# A nanobody interface on a Roadblock/LAMTOR2 domain

The binder covered an exposed loop, the charged face of a neighboring helix and a patch near the C-terminus of its target, a Roadblock/LAMTOR2 domain-containing protein from Euryarchaeota. All structures and binding effects were computed, and none was tested experimentally.

Target sequence: MIIEKVLHKLKEENDGVLGSSVIEKGGFMVAMDAPPELNIEKSSVMAAEVFNRLVRNVESTKVGAIDYIMMEGSKGDMLVVDVGNVYLFVRTKKNATIAKIMEDAKEIGKKIEALI

Starting nanobody: QVQLVESGGGLVQAGDSLRLSCAASGRTRRGYYMAWFRQAPGKEREFVAAISRIGGSTYYADSVRGRFTISKDNAKNTVNLRMNSLKSEDTAIYYCAAGYVYRYGEGEIEFRVDYWGQGTQVTVSS

Predicted structure:
């Protein structure tokens, strides 16, 4: 699938990426590139829920659209990027090169938006 | 700018089936969800069903689950609502809508509408 090829490129170009997925804001998985042990389907749904709740809860702050959230964990990080119609979810190793991964994730997100 | 045009409404008897169709024209933001809402006389517009263009996931209001089926034809950019076992309570103006579904938790779903159609009347006589 073409979206999965785009996701795979993110992993190929970034050693710190463990897996990624595209999920609808309603919680339905569109595509993924991840090993089974990551349980990326469940974490993607949770990440979409968190992003949706954050956006709703901070509307009164008037900071505008929220582009992404980063969650730093003791064993690795999670990045959720608003791609327009869907979220791009990325799981990374601890201490990965987050700045580069973020830049590449945003670029991949634009490609995903164009495809869907 | 998106235009949504409904068709297929009409007068039927209780127990009958009816099929509504919605054609979308113009450039959608790839309107991931197409939906049907309805409004009975004197009542607020209510959600009926939605379907994702990409994944095909579906959502139904409890009052229609098991009786109505939403489907899509991406090649024609249309969405259909098959309504079986119609009841007088289903009498309403049915509106096609385009927008997004947001999940906030288990069983907590919100549809935010970006575009509305003009509506088609469905009347179910007893």
């Amino acid at each position: 699938m073409i979206i999965e090829k785009v996701l795979h490129k993110l992993k190929e170009e970034n050693d710190g990426v463990l897996g990624s997925s595209v999920i609808e804001k309603g919680g339905f998985m569109v595509a993924m590139d991840a090993p089974p042990e990551l349980n990326i389907e469940k974490s993607s749904v949770m990440a979409a829920e968190v992003f949706n709740r954050l956006v709703r809860n901070v509307e009164s702050t008037k900071v505008g659209a929220i582009d992404y959230i980063m969650m730093e964990g003791s064993k690795g990080d999670m990045l959720v990027v608003d791609v327009g119609n869907v979220y791009l979810f990325v799981r990374t190793k601890k201490n990965a090169t987050i700045a580069k991964i973020m830049e590449d994730a945003k670029e991949i997100g634009k490609k995903i938006e164009a495809l869907i | 700018q998106v235009q949504l045009v409904e068709s297929g409404g009409g007068l039927v008897q209780a127990g009958d089936s009816l099929r509504l169709s919605c054609a979308a024209s113009g450039r959608t933001r790839r309107g991931y969800y197409m939906a049907w809402f309805r409004q009975a006389p004197g009542k607020e517009r209510e959600f009926v069903a939605a379907i994702s263009r990409i994944g095909g996931s579906t959502y139904y209001a409890d009052s229609v689950r098991g009786r109505f089926t939403i489907s899509k034809d991406n090649a024609k950019n249309t969405v259909n609502l098959r309504m079986n076992s119609l009841k007088s309570e289903d009498t309403a103006i049915y509106y096609c809508a385009a927008g997004y579904v947001y999940r906030y938790g288990e069983g907590e779903i919100e549809f935010r509408v970006d575009y509305w159609g003009q509506g088609t009347q469905v009347t179910v006589s007893s």

Numbering runs sequentially along each chain, without an antibody scheme. Every replacement was in the binder, and each design was built on and compared with the current lead, initially the starting nanobody.

## CDR3 along the target loop and helix

V101D replaced a CDR3 valine that lay against target G26 and shared a backbone hydrogen bond with it. The modelled interface deteriorated sharply, and no reliable pose emerged. A carboxylate was probably costly to bury against a glycine, which offers no balancing charge.

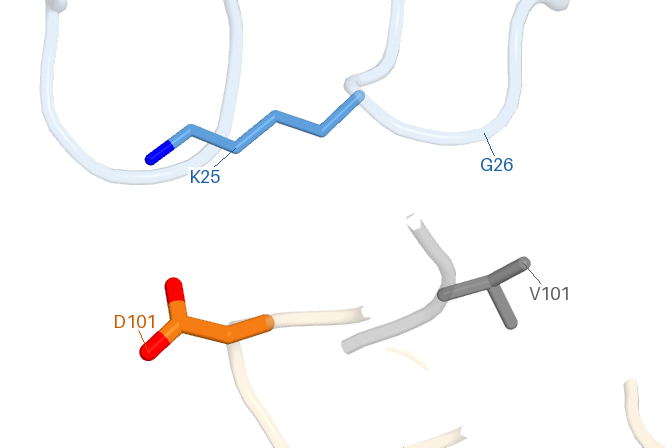
V101D overlaid on the earlier pose near target K25 and G26, with the old side chain gray, the new one orange and target residues blue. Throughout, dashed lines are the polar contacts of just the one model drawn; only those that persist from model to model count as bonds in the text.

Y104A+G105Y moved a tyrosine one place along CDR3. Y104 had rested on target N52, R53 and R56, while G105 only grazed target E49 and R53. This design was far less likely to bind, by the model, and had no dependable pose. Either the lost ring or the added bulk could have been responsible.

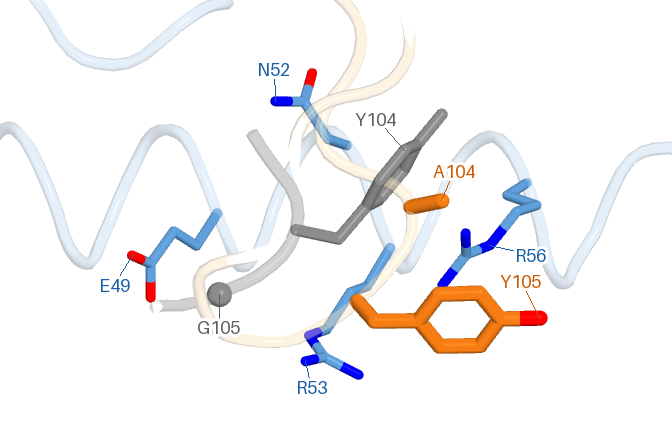
Y104A+G105Y overlaid on the earlier pose beside target E49, N52, R53 and R56.

G31P+V101F changed a CDR1 glycine with no stable contact and the valine on target G26. The predicted effect was positive, and this became the current lead. F101 kept the backbone bond and reached target F28, although CDR2 lost its hydrogen bonds to target E24. Aromatic packing may have helped, as may stiffening by P31, which stayed off the target.

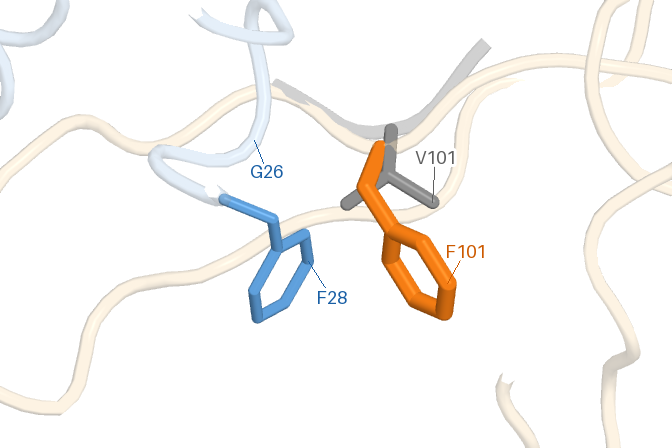
V101F with target G26 and F28.

Y100N shortened a CDR3 residue that touched and hydrogen-bonded to target N85. The modelled interface improved, and the replacement was carried forward. N100 bonded to the backbone of target N85, and binder R30 gained a bond to the same residue. A compact polar group may have fitted this spot more easily.

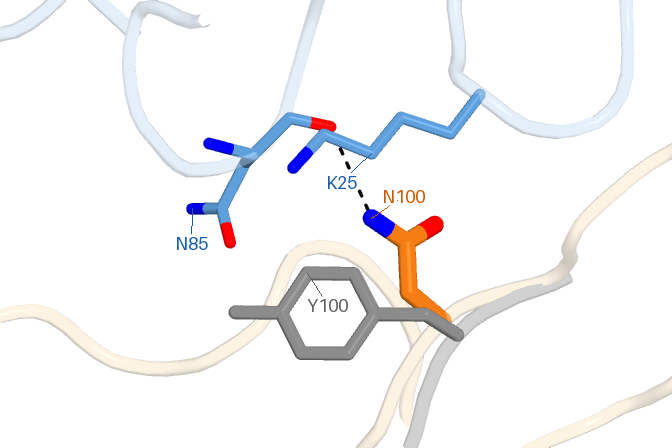
Y100N near target K25 and N85.

Y102L removed a ring lying against target K25 and N52. The result was a much poorer predicted binder without a trustworthy pose. Leucine may have been a poor substitute for a flat, polar-tipped side chain between these polar neighbors.

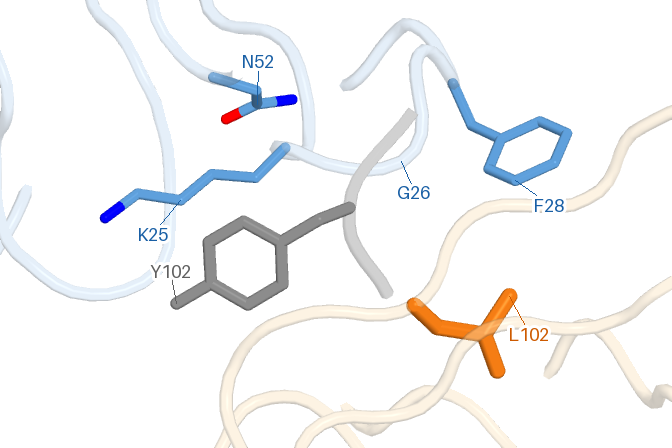
Y102L overlaid on the earlier pose near target K25, G26, F28 and N52.

R103D reversed the charge of an arginine that formed a salt bridge with target E49, contacted target G26 and V45, and made backbone hydrogen bonds to target K25 and N52. The predicted effect was strongly negative. The backbone bonds survived, but D103 lost target V45 and placed a negative charge near E49, suggesting that both reach and charge mattered.

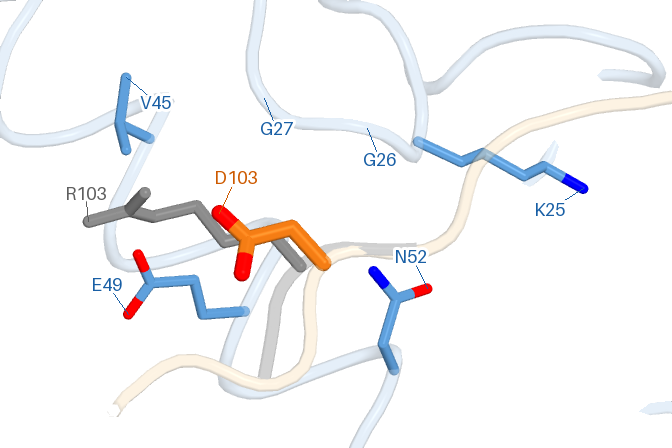
R103D with target K25, G26, V45, E49 and N52.

Y104D put an acid in place of the ring on target N52, R53 and R56. By the model, binding became much less likely, and no pose was secure. Despite the nearby arginines, negative charge apparently could not replace broad packing.

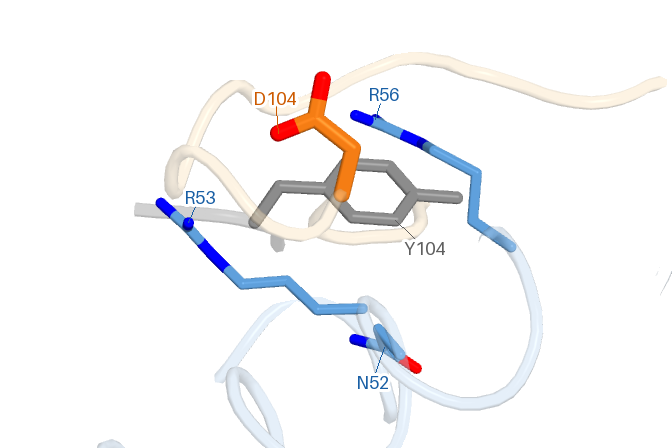
Y104D overlaid on the earlier pose beside target N52, R53 and R56.

N100G+E106D+E108G altered the residue bonded to target N85, a glutamate skimming target E49, and another paired with target R56. The modelled interface deteriorated greatly, leaving no reliable pose. Lost polar contacts and a more flexible loop were plausible but inseparable causes.

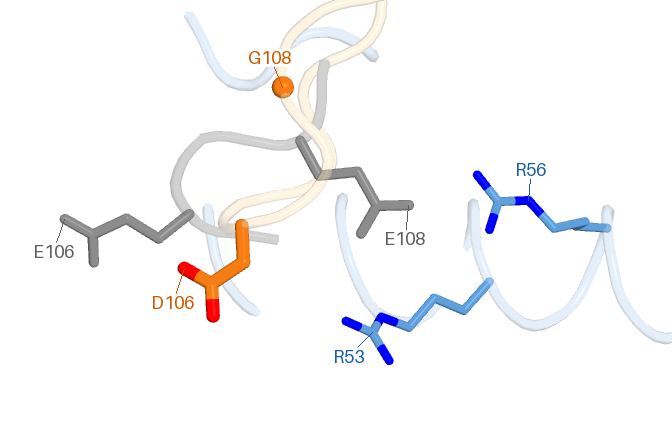
E106D+E108G overlaid on the earlier pose near target R53 and R56.

## CDR1 and CDR3 on either side of the target loop

Y33M replaced a CDR1 tyrosine that lay against target E24 and hydrogen-bonded to it. This was a far poorer predicted binder. M33 made no lasting contact, probably because methionine lacks a donor for the carboxylate.

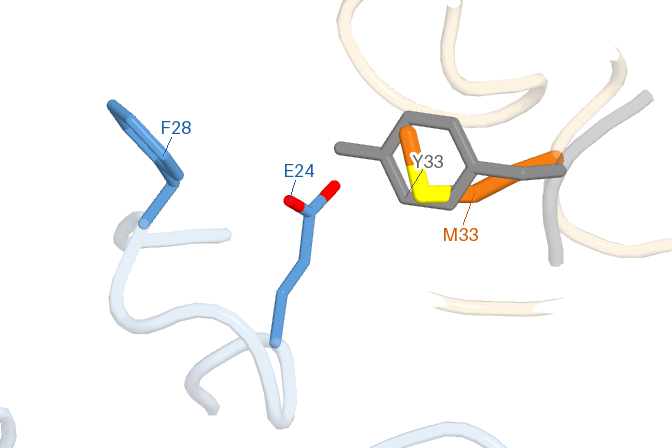
Y33M near target E24 and F28.

Y102I+R103Q changed the ring on target K25 and N52 and the arginine paired with target E49. The predicted effect was negative. I102 retained both neighbors and Q103 kept the backbone bonds, but the salt bridge and the contact with target V45 disappeared. Those losses offered a likely explanation, though isoleucine may also have contributed.

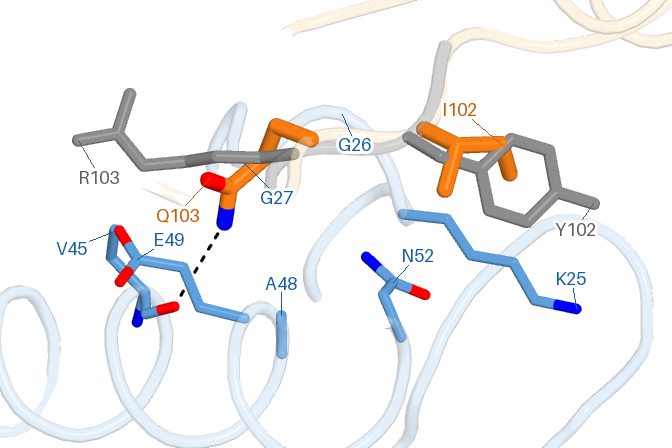
Y102I+R103Q with target K25, G26, V45, E49 and N52.

Y102F+E110R removed the hydroxyl from that same ring and reversed a CDR3 charge at the fringe of target R56. The design was less likely to bind, by the model. F102 still met target K25 and N52, while R110 brought positive charge near target R56. Repulsion was plausible, but could not be separated from loss of the hydroxyl.

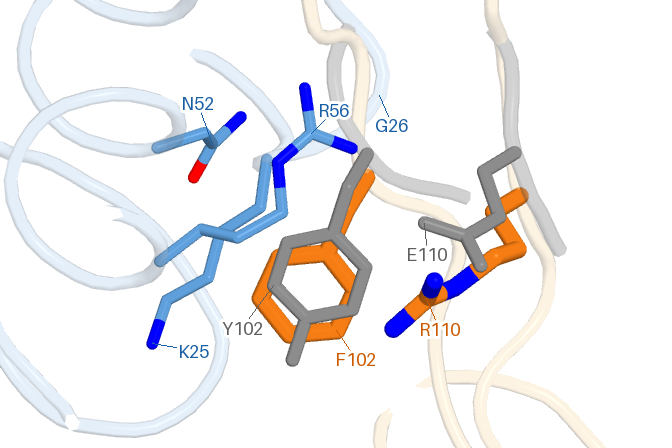
Y102F+E110R with target K25, N52 and R56.

Y32I replaced a CDR1 tyrosine that, in the current lead, hydrogen-bonded to target E24 and contacted it along with target N85, V86 and I116. The modelled interface improved, making this the current lead. I32 touched only target E24 and N85, and binder N100 shifted its bond from the backbone of N85 to the side chain. This smaller footprint did not readily explain the gain.

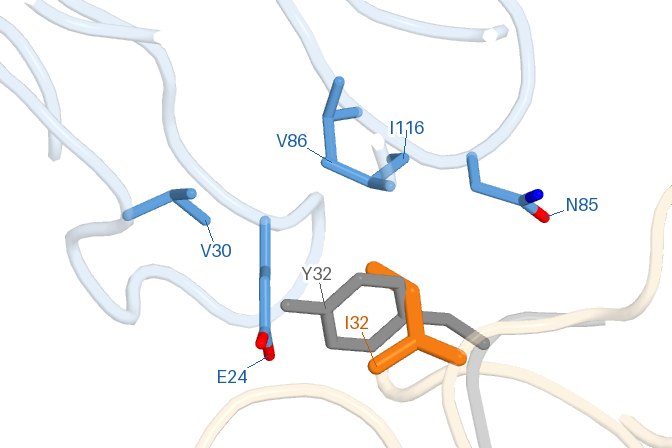
Y32I with target E24, N85, V86 and I116.

P31S+Y33S+F101G changed a proline at the margin of target N85 and removed the rings on target E24 and F28. The predicted effect was large and negative. S33 had no stable contact, G101 kept only its backbone bond, and binder R30 and N100 lost their bonds to target N85. Stripping two packing side chains probably left the loop poorly gripped.

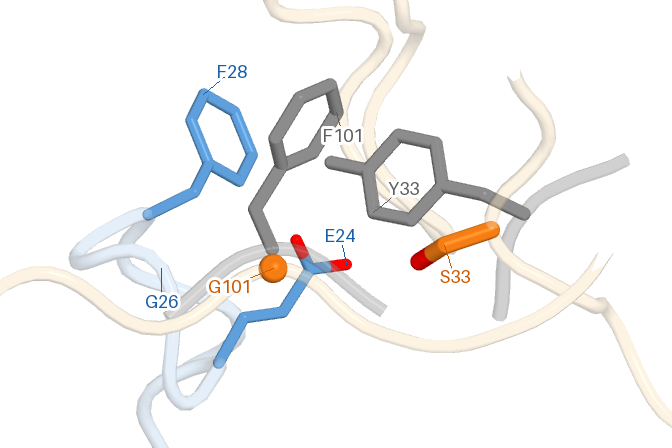
Y33S+F101G near target E24, G26 and F28.

Y104F deleted the hydroxyl of the ring on target N52, R53 and R56. Predicted binding was essentially unchanged, and the current lead kept tyrosine. F104 preserved all these contacts and the backbone bond to target R53, suggesting that the ring was the important part.

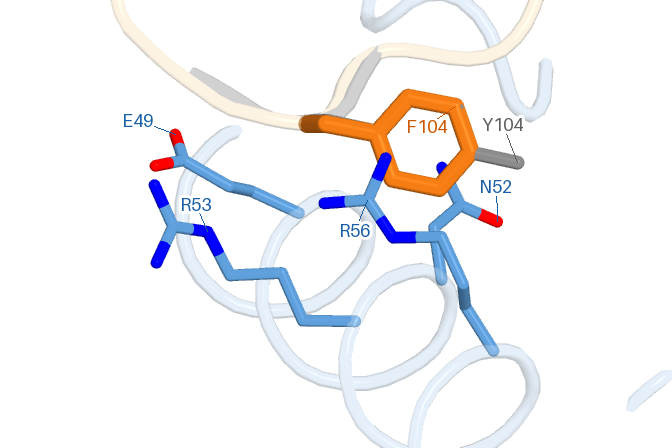
Y104F with target N52, R53 and R56.

F101V restored the original valine in place of the ring on target F28. It gave a poorer predicted binder. V101 settled back on target G26, while binder S52 regained its bond to target E24. In this setting, the aromatic contact appeared to be worth more.

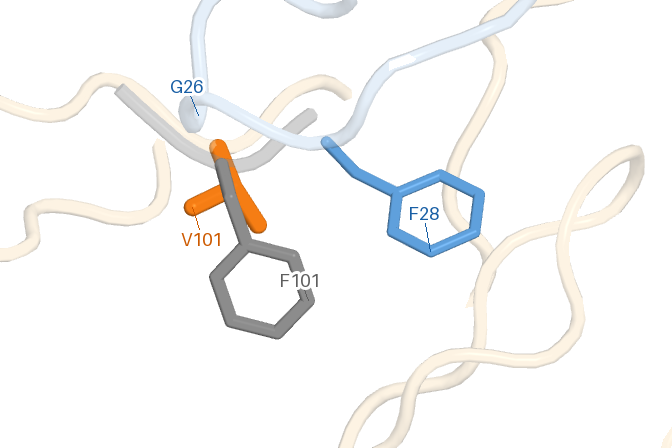
F101V with target G26 and F28.

## CDR2 and the neighboring loop contacts

G55T+Y59L+F101V combined that reversion with changes to a CDR2 glycine lacking stable contacts and a tyrosine on target F28. The design was more likely to bind, by the model, and became the current lead. T55 hydrogen-bonded to target E24 and nestled against it and target V30. L59 only brushed target F28, which binder S57 now contacted, and V101 again lay on target G26. Because F101V alone had been unfavorable, the gain presumably depended on one or both CDR2 replacements, with T55 providing the clearest new contacts.

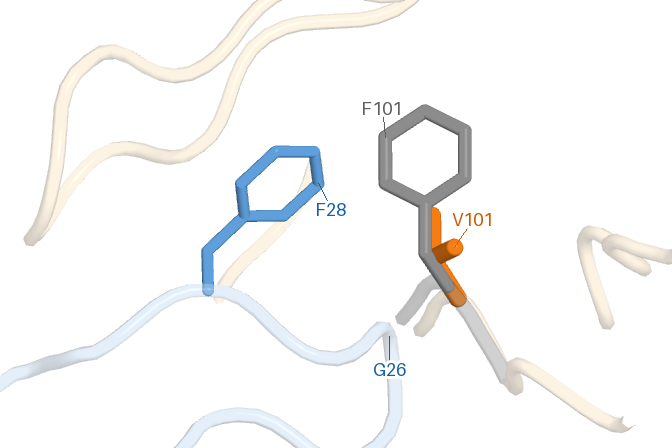
F101V, one of this design's three replacements, with target G26 and F28.

T55R+Y102Q+R103G changed the threonine on target E24 and V30, the ring on target K25 and N52, and the arginine paired with target E49. The modelled interface deteriorated severely. The pose shifted, Q102 and G103 made only glancing contacts, and binder V101 lost its backbone bond to target G26. New hydrogen bonds from R55 apparently could not offset the disrupted CDR3.

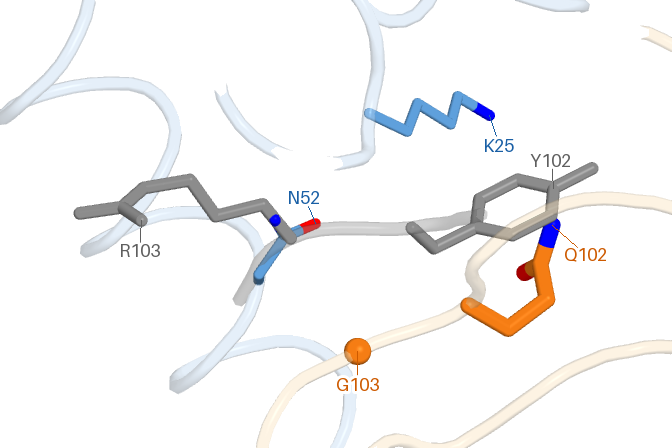
Y102Q+R103G near target K25 and N52, with the old binder overlaid on the new pose.

Y33M+Y102E replaced the tyrosine bonded to target E24 and the one on target K25 and N52. The predicted effect was negative. M33 scarcely reached target E24, and E102 kept target N52 but formed no salt bridge with K25. Binder E110 gained a salt bridge to target R56. The contacts did not establish why the penalty was milder than for Y33M alone on an earlier lead.

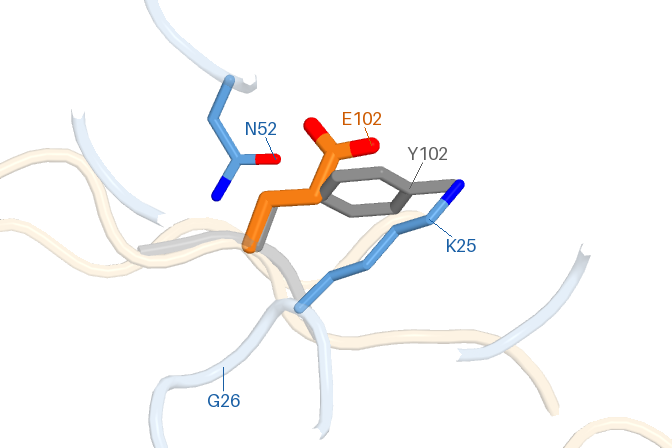
Y102E near target K25, G26 and N52.

## The interface as a whole

The best design carried G31P+Y32I+G55T+Y59L+Y100N, with position 101 back at valine. It was a far better predicted binder than the starting nanobody, and its interface was modelled with confidence.

Final nanobody: QVQLVESGGGLVQAGDSLRLSCAASGRTRRPIYMAWFRQAPGKEREFVAAISRITGSTLYADSVRGRFTISKDNAKNTVNLRMNSLKSEDTAIYYCAAGNVYRYGEGEIEFRVDYWGQGTQVTVSS

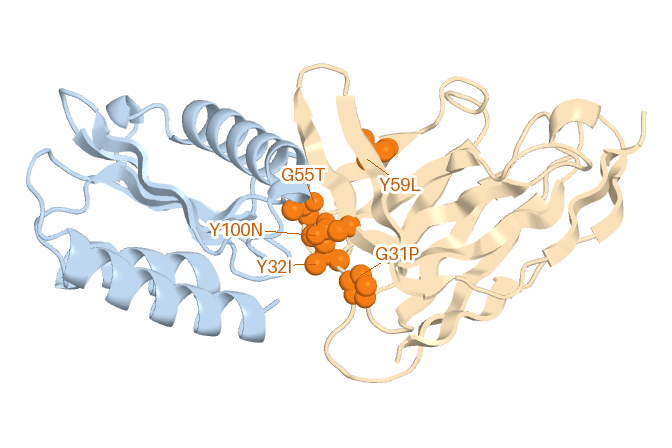
The final complex, with the target pale blue, the binder pale orange and side chains that differ from the start as orange spheres.

The predictions favored a CDR3 whose backbone at positions 101 and 103 paired with target G26 and K25. They favored a hydrophobic residue at 101, tyrosine at 102, arginine at 103 reaching target V45 and E49, and an aromatic ring at 104 across target N52, R53 and R56. Binder E108 supplied a salt bridge to target R56, though its role was never isolated.

Around target E24, the favored arrangement was a cluster of hydroxyl donors from binder Y33, S52 and T55, with binder I54 covering target V30 and I116. Beside target N85, isoleucine at 32 and asparagine at 100 were preferred to tyrosines. The predictions argued against acids at 101, 103 and 104, against losing the tyrosines at 33 and 102, and, less certainly, against positive charge near target R56.